Student: The target is a DNA-binding response regulator from Bacteroidota: MIYCRIIIAESSDIMLNGIIELLQSKPHIEIKGKALRYNHLCALVETTPHDLVILGPMITERFSHQLMGYLVNRFPDIKIVQINLDDDEGIIFKKIQRVALSQVV

The starting antibody Fv is: VH: QVQLVQSGAEVKKPGSSVKVSCKASGGTLSNSIVSWVRQAPGQGLEWMGGIVPIRGTANYAQKFQGRVTITADESTSTAYMELSSLRSEDTAVYYCAREEFSPWGKSSTVWGKGTTVTVSS VL: QSVLTQPPSVSAAPGQKVTISCSGSSSNIGRNDVSWYQQLPGTAPKLLIYDDDKRPSGIPDRFSGSKSGTSATLGITGLQTGDEADYYCGTLIFSPKIILVFGGGTKLTVL

Predicted complex (target, then binder):
């Protein structure tokens, strides 16, 4: 199990809290910060040590083009997990594990 | 509460350089963006550039590109702004501002008291 | 020329309400959070509002912020003579580079 420091962004407060509760139940996951707003996510990514970013469905839908352009251009080696509305807990953790193990080119 | 302590007033001749310091007291520059903002007499606020101290990279306003250098020394919690090829138009108060971004959804901005730089022959 | 447009001045009597507007575009205010700063005469700016509408600790609730589309508004109720100051809106933009843009400032006079 890889120790993973994460930043979570989701514009729905209820969904954000649900994702945090899910992830806090797991060993080896450290939540370094959370963001409800696009600007705060950008600031945390710039200023806070992290291993990957988790994007919830509501923040992705609202800012998908702008957010992906920012992240990829600023941080070409960034690791991102995008959660869809349909994802259950098992799918979410498979996504996290797959991205956390990926090689940085 | 973090306070920003800036270096003292300076009187400079045209063509020279000035270096202004901004030290964080009661905290660090970690988890922040430090901006340099100037204000000429009777004028508004003008962003000159900024730095993310943990990354060490700076961004500059187009107007100042090539004349301004912004650095940070994390070991002393101090940011610096150096402006070269000074002109009379550079007479202003120079502020540093620290924007801290809380991991849990709050942000804050603290301003230094300003450093007056007067450029005259 | 300021990227964000503010009226140069506003005035009102003690006890009254005033609003100060800040107009921008989709690339700044429309996509990024607005802060408001108070600059009392002869002093450094001080943060009044962050994240469009939130007050830092120590800022009374008679100061309020709002944003609609590409326009932001600072509201001040129960005006006091000590509120005479210059007020600036600003926004931190992250893409393509990290930059901070300000409005031109609004001088508030309390008559």
């Amino acid at each position: 199990m890889i120790y993973c420091r994460i930043i979570i962004a989701e514009s729905s407060d209820i969904m954000l809290n649900g994702i945090i509760e899910l992830l806090q139940s797991k060993p080896h996951i450290e939540i370094k910060g959370k963001a409800l707003r696009y600007n705060h996510l950008c600031a945390l990514v710039e200023t806070t040590p992290h291993d990957l970013v988790i994007l919830g469905p509501m923040i992705t839908e609202r800012f998908s083009h702008q957010l992906m352009g920012y992240l990829v251009n600023r941080f070409p080696d960034i690791k991102i997990v995008q959660i869809n509305l349909d994802d259950d807990e098992g799918i979410i953790f498979k996504k996290i594990q797959r991205v956390a193990l990926s090689q940085v080119v | 509460q973090v306070q920003l302590v800036q270096s003292g007033a300076e009187v400079k001749k045209p063509g020279s350089s000035v270096k202004v310091s901004c030290k964080a007291s009661g905290g660090t520059l970690s988890n922040s963006i430090v901006s340099w903002v100037r204000q000429a007499p009777g004028q508004g606020l003008e962003w000159m550039g900024g730095i993310v101290p943990i990354r060490g990279t700076a961004n500059y306003a187009q107007k100042f590109q090539g004349r301004v250098t912004i650095t940070a020394d994390e070991s002393t919690s101090t940011a610096y702004m150096e402006l070269s090829s000074l002109r009379s138009e550079d007479t202003a108060v120079y502020y540093c501002a620290r924007e801290e971004f809380s991991p849990w959804g709050k942000s804050s901005t603290v301003w230094g008291k300003g450093t007056t730089v007067t450029v005259s022959s | 020329q300021s990227v964000l447009t503010q009226p140069p001045s506003v005035s009102a009597a003690p006890g009254q309400k005033v609003t100060i507007s800040c107009s921008g575009s989709s690339s700044n205010i429309g996509r990024n959070d607005v802060s408001w700063y108070q600059q009392l005469p002869g002093t450094a700016p001080k943060l009044l509002i962050y994240d469009d509408d939130k007050r830092p600790s120590g800022i009374p609730d008679r100061f309020s912020g709002s944003k609609s589309g590409t326009s932001a508004t600072l509201g001040i109720t129960g005006l006091q003579t000590g509120d005479e100051a210059d007020y600036y809106c600003g926004t931190l933009i992250f893409s393509p580079k990290i930059i901070l843009v300000f409005g031109g400032g609004t001088k508030l006079t309390v008559l």

Tutor: All structures and binding effects here are predictions, not measurements.

Student: Numbering each chain sequentially, the first mutant is heavy-chain G105S with light-chain D33P. Gly105 grazes target Lys34 and His40; Asp33 lies against target Asn39 and salt-bridges Arg37. Is the pair worth keeping?

Tutor: No, predicted binding declines sharply. Ser105 has no stable contact, and Pro33 retains only Asn39. Losing the salt bridge is a likely cause, though either mutation could also distort its loop.

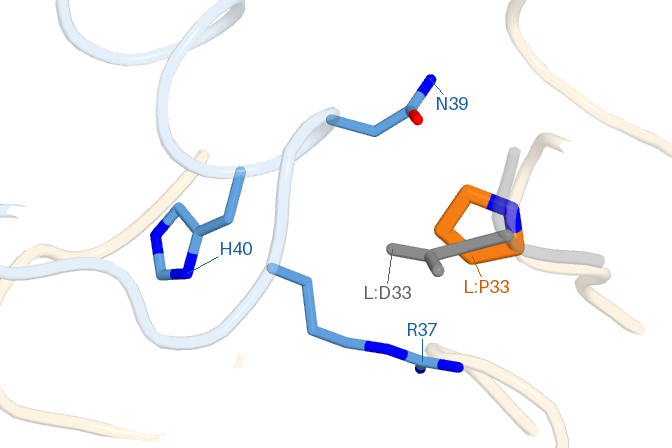
Light-chain D33P, old side chain gray and new orange, with target Arg37, Asn39 and His40 in blue. Here and below, any dashes link polar atoms that lie close in one sampled model; the description keeps to bonds found in a majority of the models.

Student: In light-chain R31I/P96G, the old Arg31 hydrogen-bonds to target Gln66, while Pro96 has no lasting contact. Is the effect on affinity positive, negative or null?

Tutor: Positive in the prediction, making this the running best. Ile31 nestles against target Tyr38, Phe63 and Gln66, and Gly96 brushes Tyr70 and Arg74. Light-chain Phe94 gains a backbone hydrogen bond to Tyr38. Isoleucine plausibly suits that aromatic patch better than a charged group does.

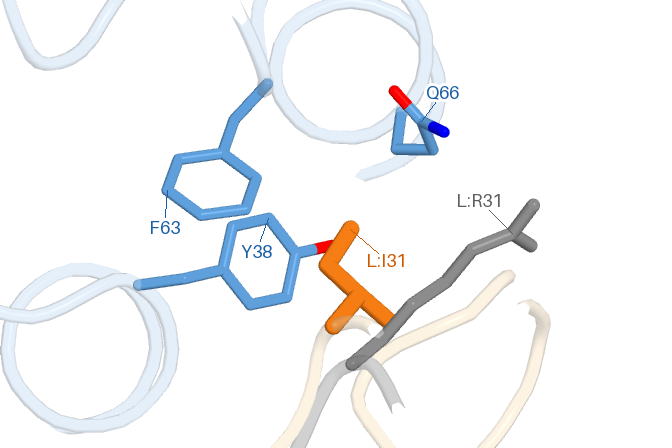
Light-chain R31I with target Tyr38, Phe63 and Gln66.

Student: What verdict would you give heavy-chain P103F/K106Q? Pro103 bonds backbone to backbone with target Lys34, and Lys106 skims His40.

Tutor: Neutral; predicted binding is about flat, so neither is kept. Phe103 preserves the bond, which needs no particular side chain, and adds contact with target Ile31, Lys32 and Gly33 without evident benefit.

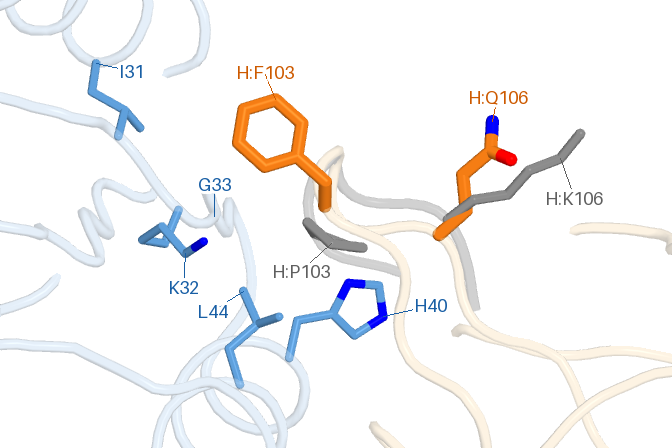
Heavy-chain P103F/K106Q with target Ile31, Lys32, Gly33 and His40.

Student: Would heavy-chain K106Q with light-chain G96P tighten or loosen the grip? Lys106 only brushes target His40, as Gly96 does Tyr70 and Arg74.

Tutor: Neither, the prediction suggests, so the running best stands. Gln106 still skims His40, and Pro96 loses touch. Since restoring proline appears to cost little, R31I probably drives the earlier gain.

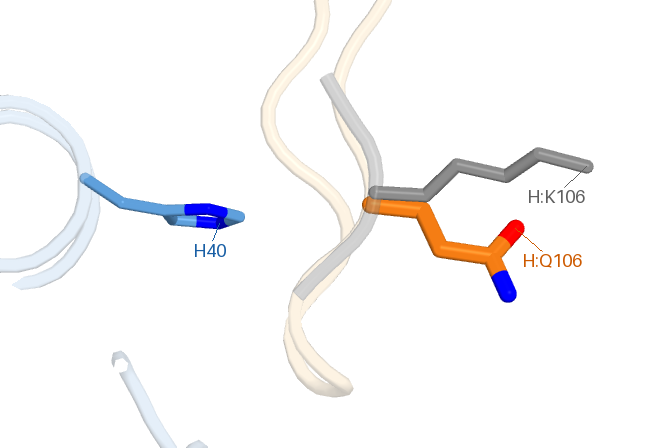
Heavy-chain K106Q with target His40.

Student: Is heavy-chain R55I with light-chain N32D worth adopting? Arg55 hydrogen-bonds to the backbone of target Val45 and Glu46 and rests on Phe75; Asn32 meets target Asn39.

Tutor: No, predicted binding falls steeply, and no reliable bound arrangement emerges. Isoleucine cannot make arginine's side-chain hydrogen bonds, but the new charge at light-chain 32 may share the blame.

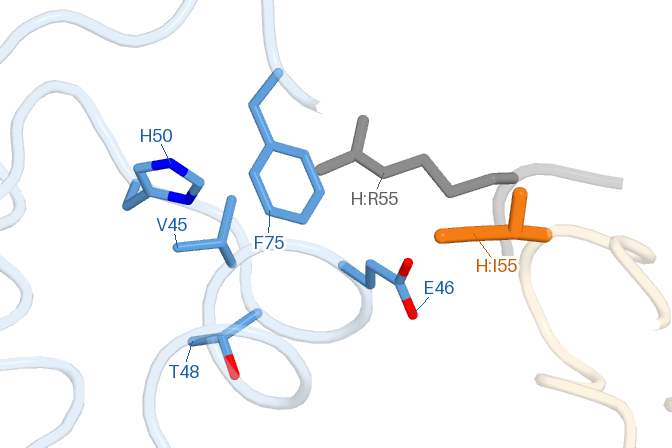
Heavy-chain R55I with target Val45, Glu46 and Phe75.

Student: Light-chain I31V/D52H alters Ile31, on target Tyr38, Phe63 and Gln66, and Asp52, salt-bridged to target Arg37. Positive, negative or null?

Tutor: Negative for computed affinity. Val31 makes only glancing contacts, His52 makes no stable ones, and light-chain Asp51 loses its backbone bond to Arg37. Valine may be too short, and histidine lacks the negative charge.

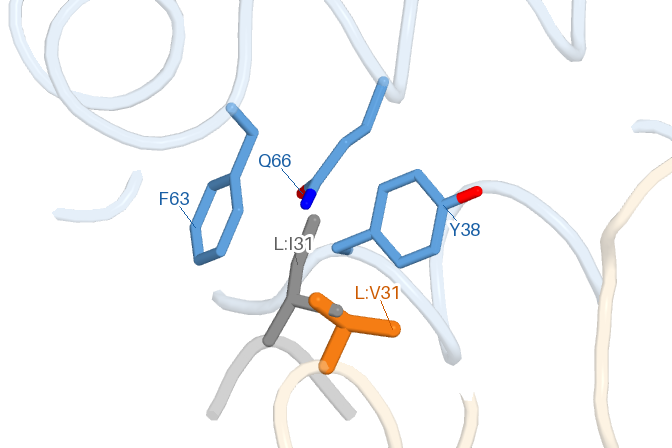
Light-chain I31V with target Tyr38, Phe63 and Gln66.

Student: What is the verdict on light-chain D33E/D52I? Both aspartates form salt bridges with target Arg37.

Tutor: Unfavourable; modelled binding goes down. Glu33 keeps its bridge, but Ile52 disengages and light-chain Asp51 loses hold of Arg37. That points tentatively to Asp52, which is also replaced in the previous mutant.

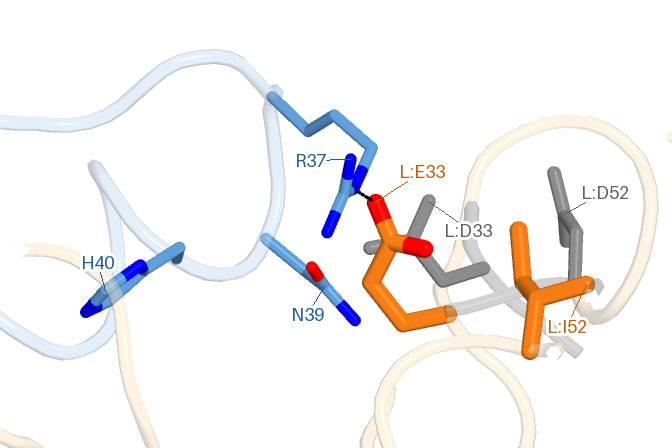
Light-chain D33E/D52I with target Arg37, Asn39 and His40.

Student: Would heavy-chain S32D/I33Q tighten or loosen the grip? Ser32 just reaches target Thr47, and Ile33 has no regular target partner.

Tutor: Loosen it greatly, by the prediction, leaving no trustworthy placement on the target. The sparse original contacts don't explain this; perhaps these residues support the shape of the binding loops.

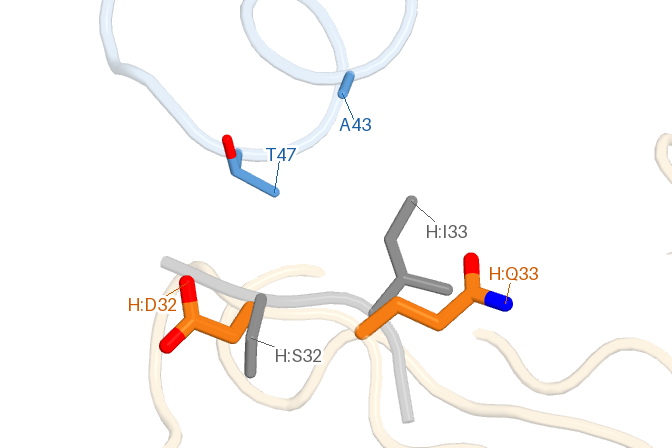
Heavy-chain S32D/I33Q laid onto the running best's pose, with target Ala43 and Thr47.

Student: Is light-chain I31Y/D51R worth keeping? Ile31 sits on the aromatic patch, and Asp51 hydrogen-bonds to target Arg37 and His40.

Tutor: No, binding is expected to decline. Tyr31 bonds to target Gln66 but gives up Tyr38 and Phe63, while Arg51 merely rests against His40. A positive charge near Arg37 is probably unwelcome, and tyrosine may fit the patch poorly.

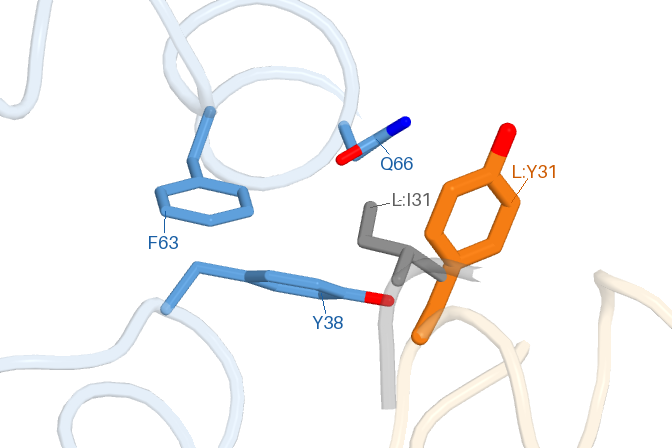
Light-chain I31Y with target Tyr38, Phe63 and Gln66.

Student: Consider heavy-chain S32V with light-chain F94L. Ser32 grazes target Thr47; Phe94 covers target Asn39, Cys42, Ala43 and Tyr70, with a backbone bond to Tyr38. Which way does affinity move?

Tutor: The predicted effect is strongly negative. Val32 has no stable contact, and Leu94 holds only Cys42. Leucine probably cannot cover this helical surface as a broad ring does, although the two mutations aren't separated.

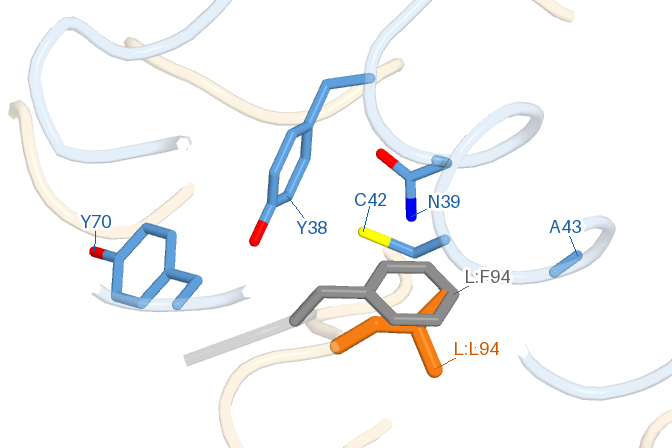
Light-chain F94L with target Tyr38, Asn39, Cys42, Ala43 and Tyr70.

Student: How would you judge heavy-chain E100Y with light-chain I93V? Neither old residue consistently touches the target.

Tutor: Favourable; predicted binding goes up, and this becomes the running best. The new residues make no steady contact either, but heavy-chain Trp104 gains target Lys32 and Gly33. The benefit may be indirect, through loop shape.

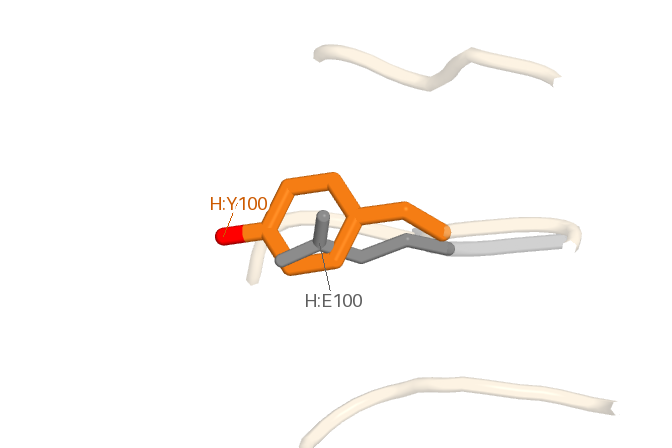
Heavy-chain E100Y, with no target residue near enough to draw.

Student: Would heavy-chain P103E with light-chain L92W tighten or loosen the grip? Pro103 and Leu92 make backbone hydrogen bonds to target Lys34 and Asn39, respectively.

Tutor: Loosen it, as modelled. Glu103 keeps its bond, but Trp92 only brushes Asn39, and heavy-chain Phe101 and Ser102 lose contacts with target His40. Tryptophan's bulk or the loss of proline's rigidity could be shifting the loops.

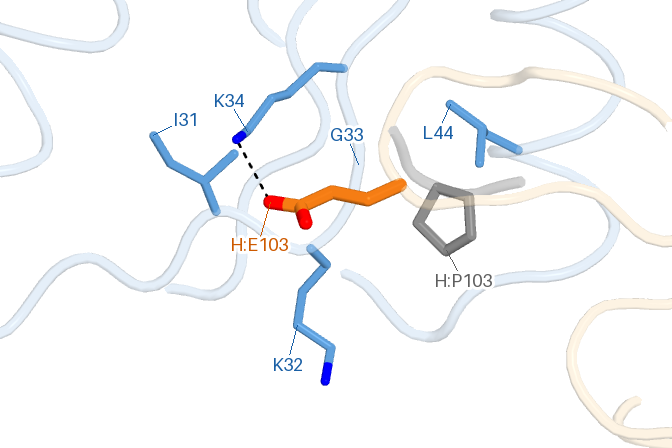
Heavy-chain P103E with target Ile31, Lys32, Gly33, Lys34 and Leu44.

Student: Does light-chain I31L/D33V merit keeping? Ile31 contacts target Tyr38, Phe63 and Gln66, and Asp33 pairs with target Arg37.

Tutor: No, computed binding declines. Leu31 misses Phe63, and Val33 touches Arg37 and Asn39 without a salt bridge. Both side-chain shape and lost charge may contribute.

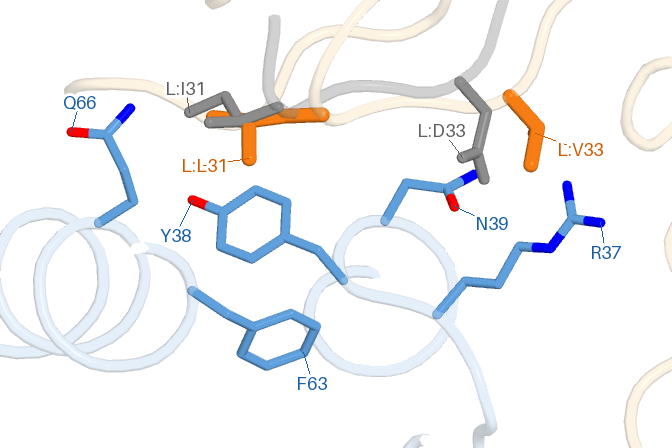
Light-chain I31L/D33V with target Arg37, Tyr38, Asn39, Phe63 and Gln66.

Student: Take heavy-chain F101Y with light-chain I31R. Phe101 lies against target His40 and Ala43, and Ile31 against the aromatic patch. Positive, negative or null?

Tutor: Negative for predicted affinity. Tyr101 loses His40, and Arg31 reaches target Tyr38 and Gln66 but not Phe63. This again fits a preference for isoleucine, though the added hydroxyl at heavy-chain 101 may also hurt.

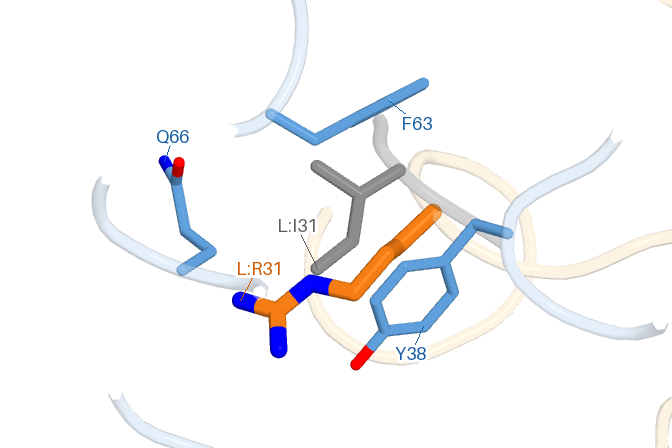
Light-chain I31R with target Tyr38, Phe63 and Gln66.

Student: What verdict goes to heavy-chain R55Y with light-chain F94V? Arg55 engages target Val45, Glu46 and Phe75, and Phe94 spans target Asn39, Cys42, Ala43 and Tyr70.

Tutor: Very unfavourable; predicted binding drops far. Tyr55 touches target Glu46 and Thr47, without arginine's hydrogen bonds or its salt bridge to Glu46. Val94 retains only Tyr70. Two anchors are probably weakened at once.

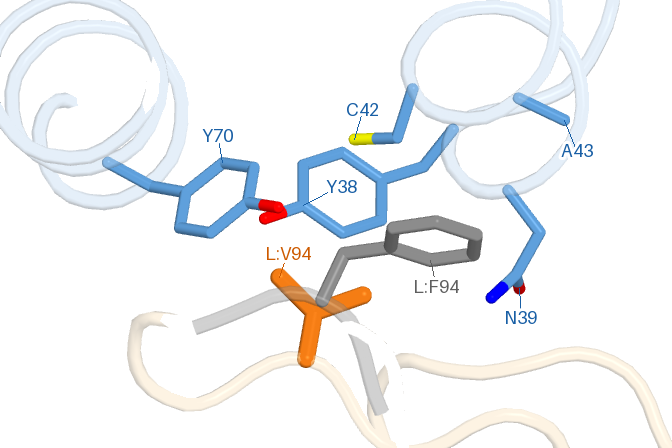
Light-chain F94V with target Tyr38, Asn39, Cys42, Ala43 and Tyr70.

Student: Would heavy-chain E99D with light-chain K54E tighten or loosen the grip? Glu99 has no stable target contact, and Lys54 sits near target Arg37.

Tutor: Tighten it, according to the prediction, so both are kept. Neither new residue steadily touches the target, though light-chain Ile98 gains target Arg74. Removing a positive charge beside Arg37 plausibly relieves repulsion, but E99D may contribute too.

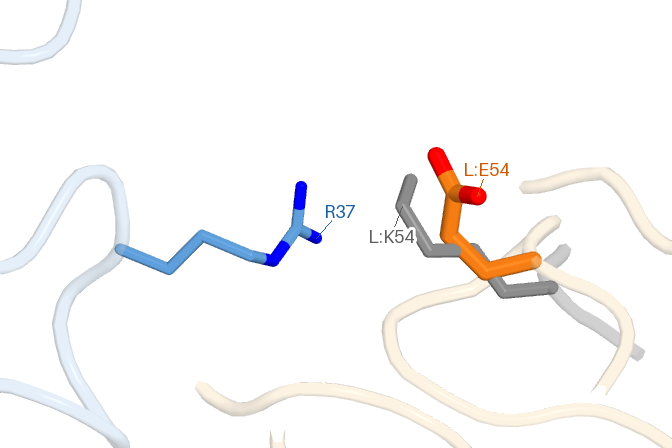
Light-chain K54E with target Arg37.

Student: Which design is best overall?

Tutor: The one carrying heavy-chain E99D/E100Y and light-chain R31I/K54E/I93V/P96G, predicted to bind far better than the start: VH: QVQLVQSGAEVKKPGSSVKVSCKASGGTLSNSIVSWVRQAPGQGLEWMGGIVPIRGTANYAQKFQGRVTITADESTSTAYMELSSLRSEDTAVYYCARDYFSPWGKSSTVWGKGTTVTVSS VL: QSVLTQPPSVSAAPGQKVTISCSGSSSNIGINDVSWYQQLPGTAPKLLIYDDDERPSGIPDRFSGSKSGTSATLGITGLQTGDEADYYCGTLVFSGKIILVFGGGTKLTVL

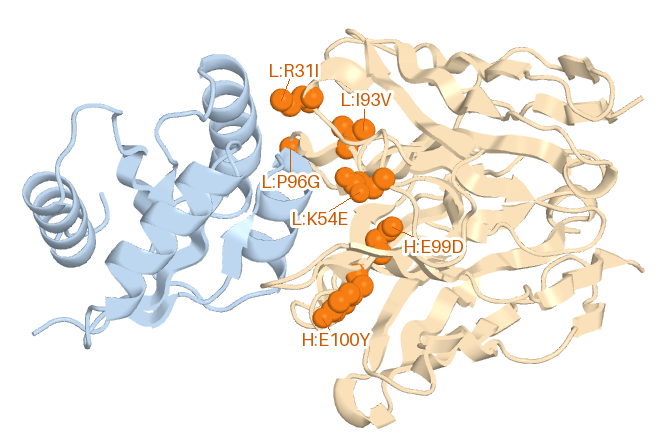
The final complex, target pale blue and binder pale orange, with side chains that differ from the start as orange spheres.

Student: What does this target want from a binder?

Tutor: The predictions favour acidic residues around target Arg37, with light-chain Asp33, Asp51 and Asp52 forming salt bridges. They favour hydrophobic side chains of particular shapes: light-chain Ile31 by target Tyr38 and Gln66, and the ring of light-chain Phe94 across target Asn39, Cys42, Ala43 and Tyr70.

On the heavy-chain side, they favour Arg55 against target Glu46 and Phe75, Phe101 on target His40 and Ala43, and Trp104 along target residues 31 to 34. Backbone bonds from heavy-chain Pro103 to target Lys34 and from light-chain Leu92 to target Asn39 add support.

They argue against positive charge near Arg37, smaller aliphatic residues at light-chain 94, and disturbing heavy-chain 32 and 33. Because the mutations all come in pairs, each single-position preference remains an inference.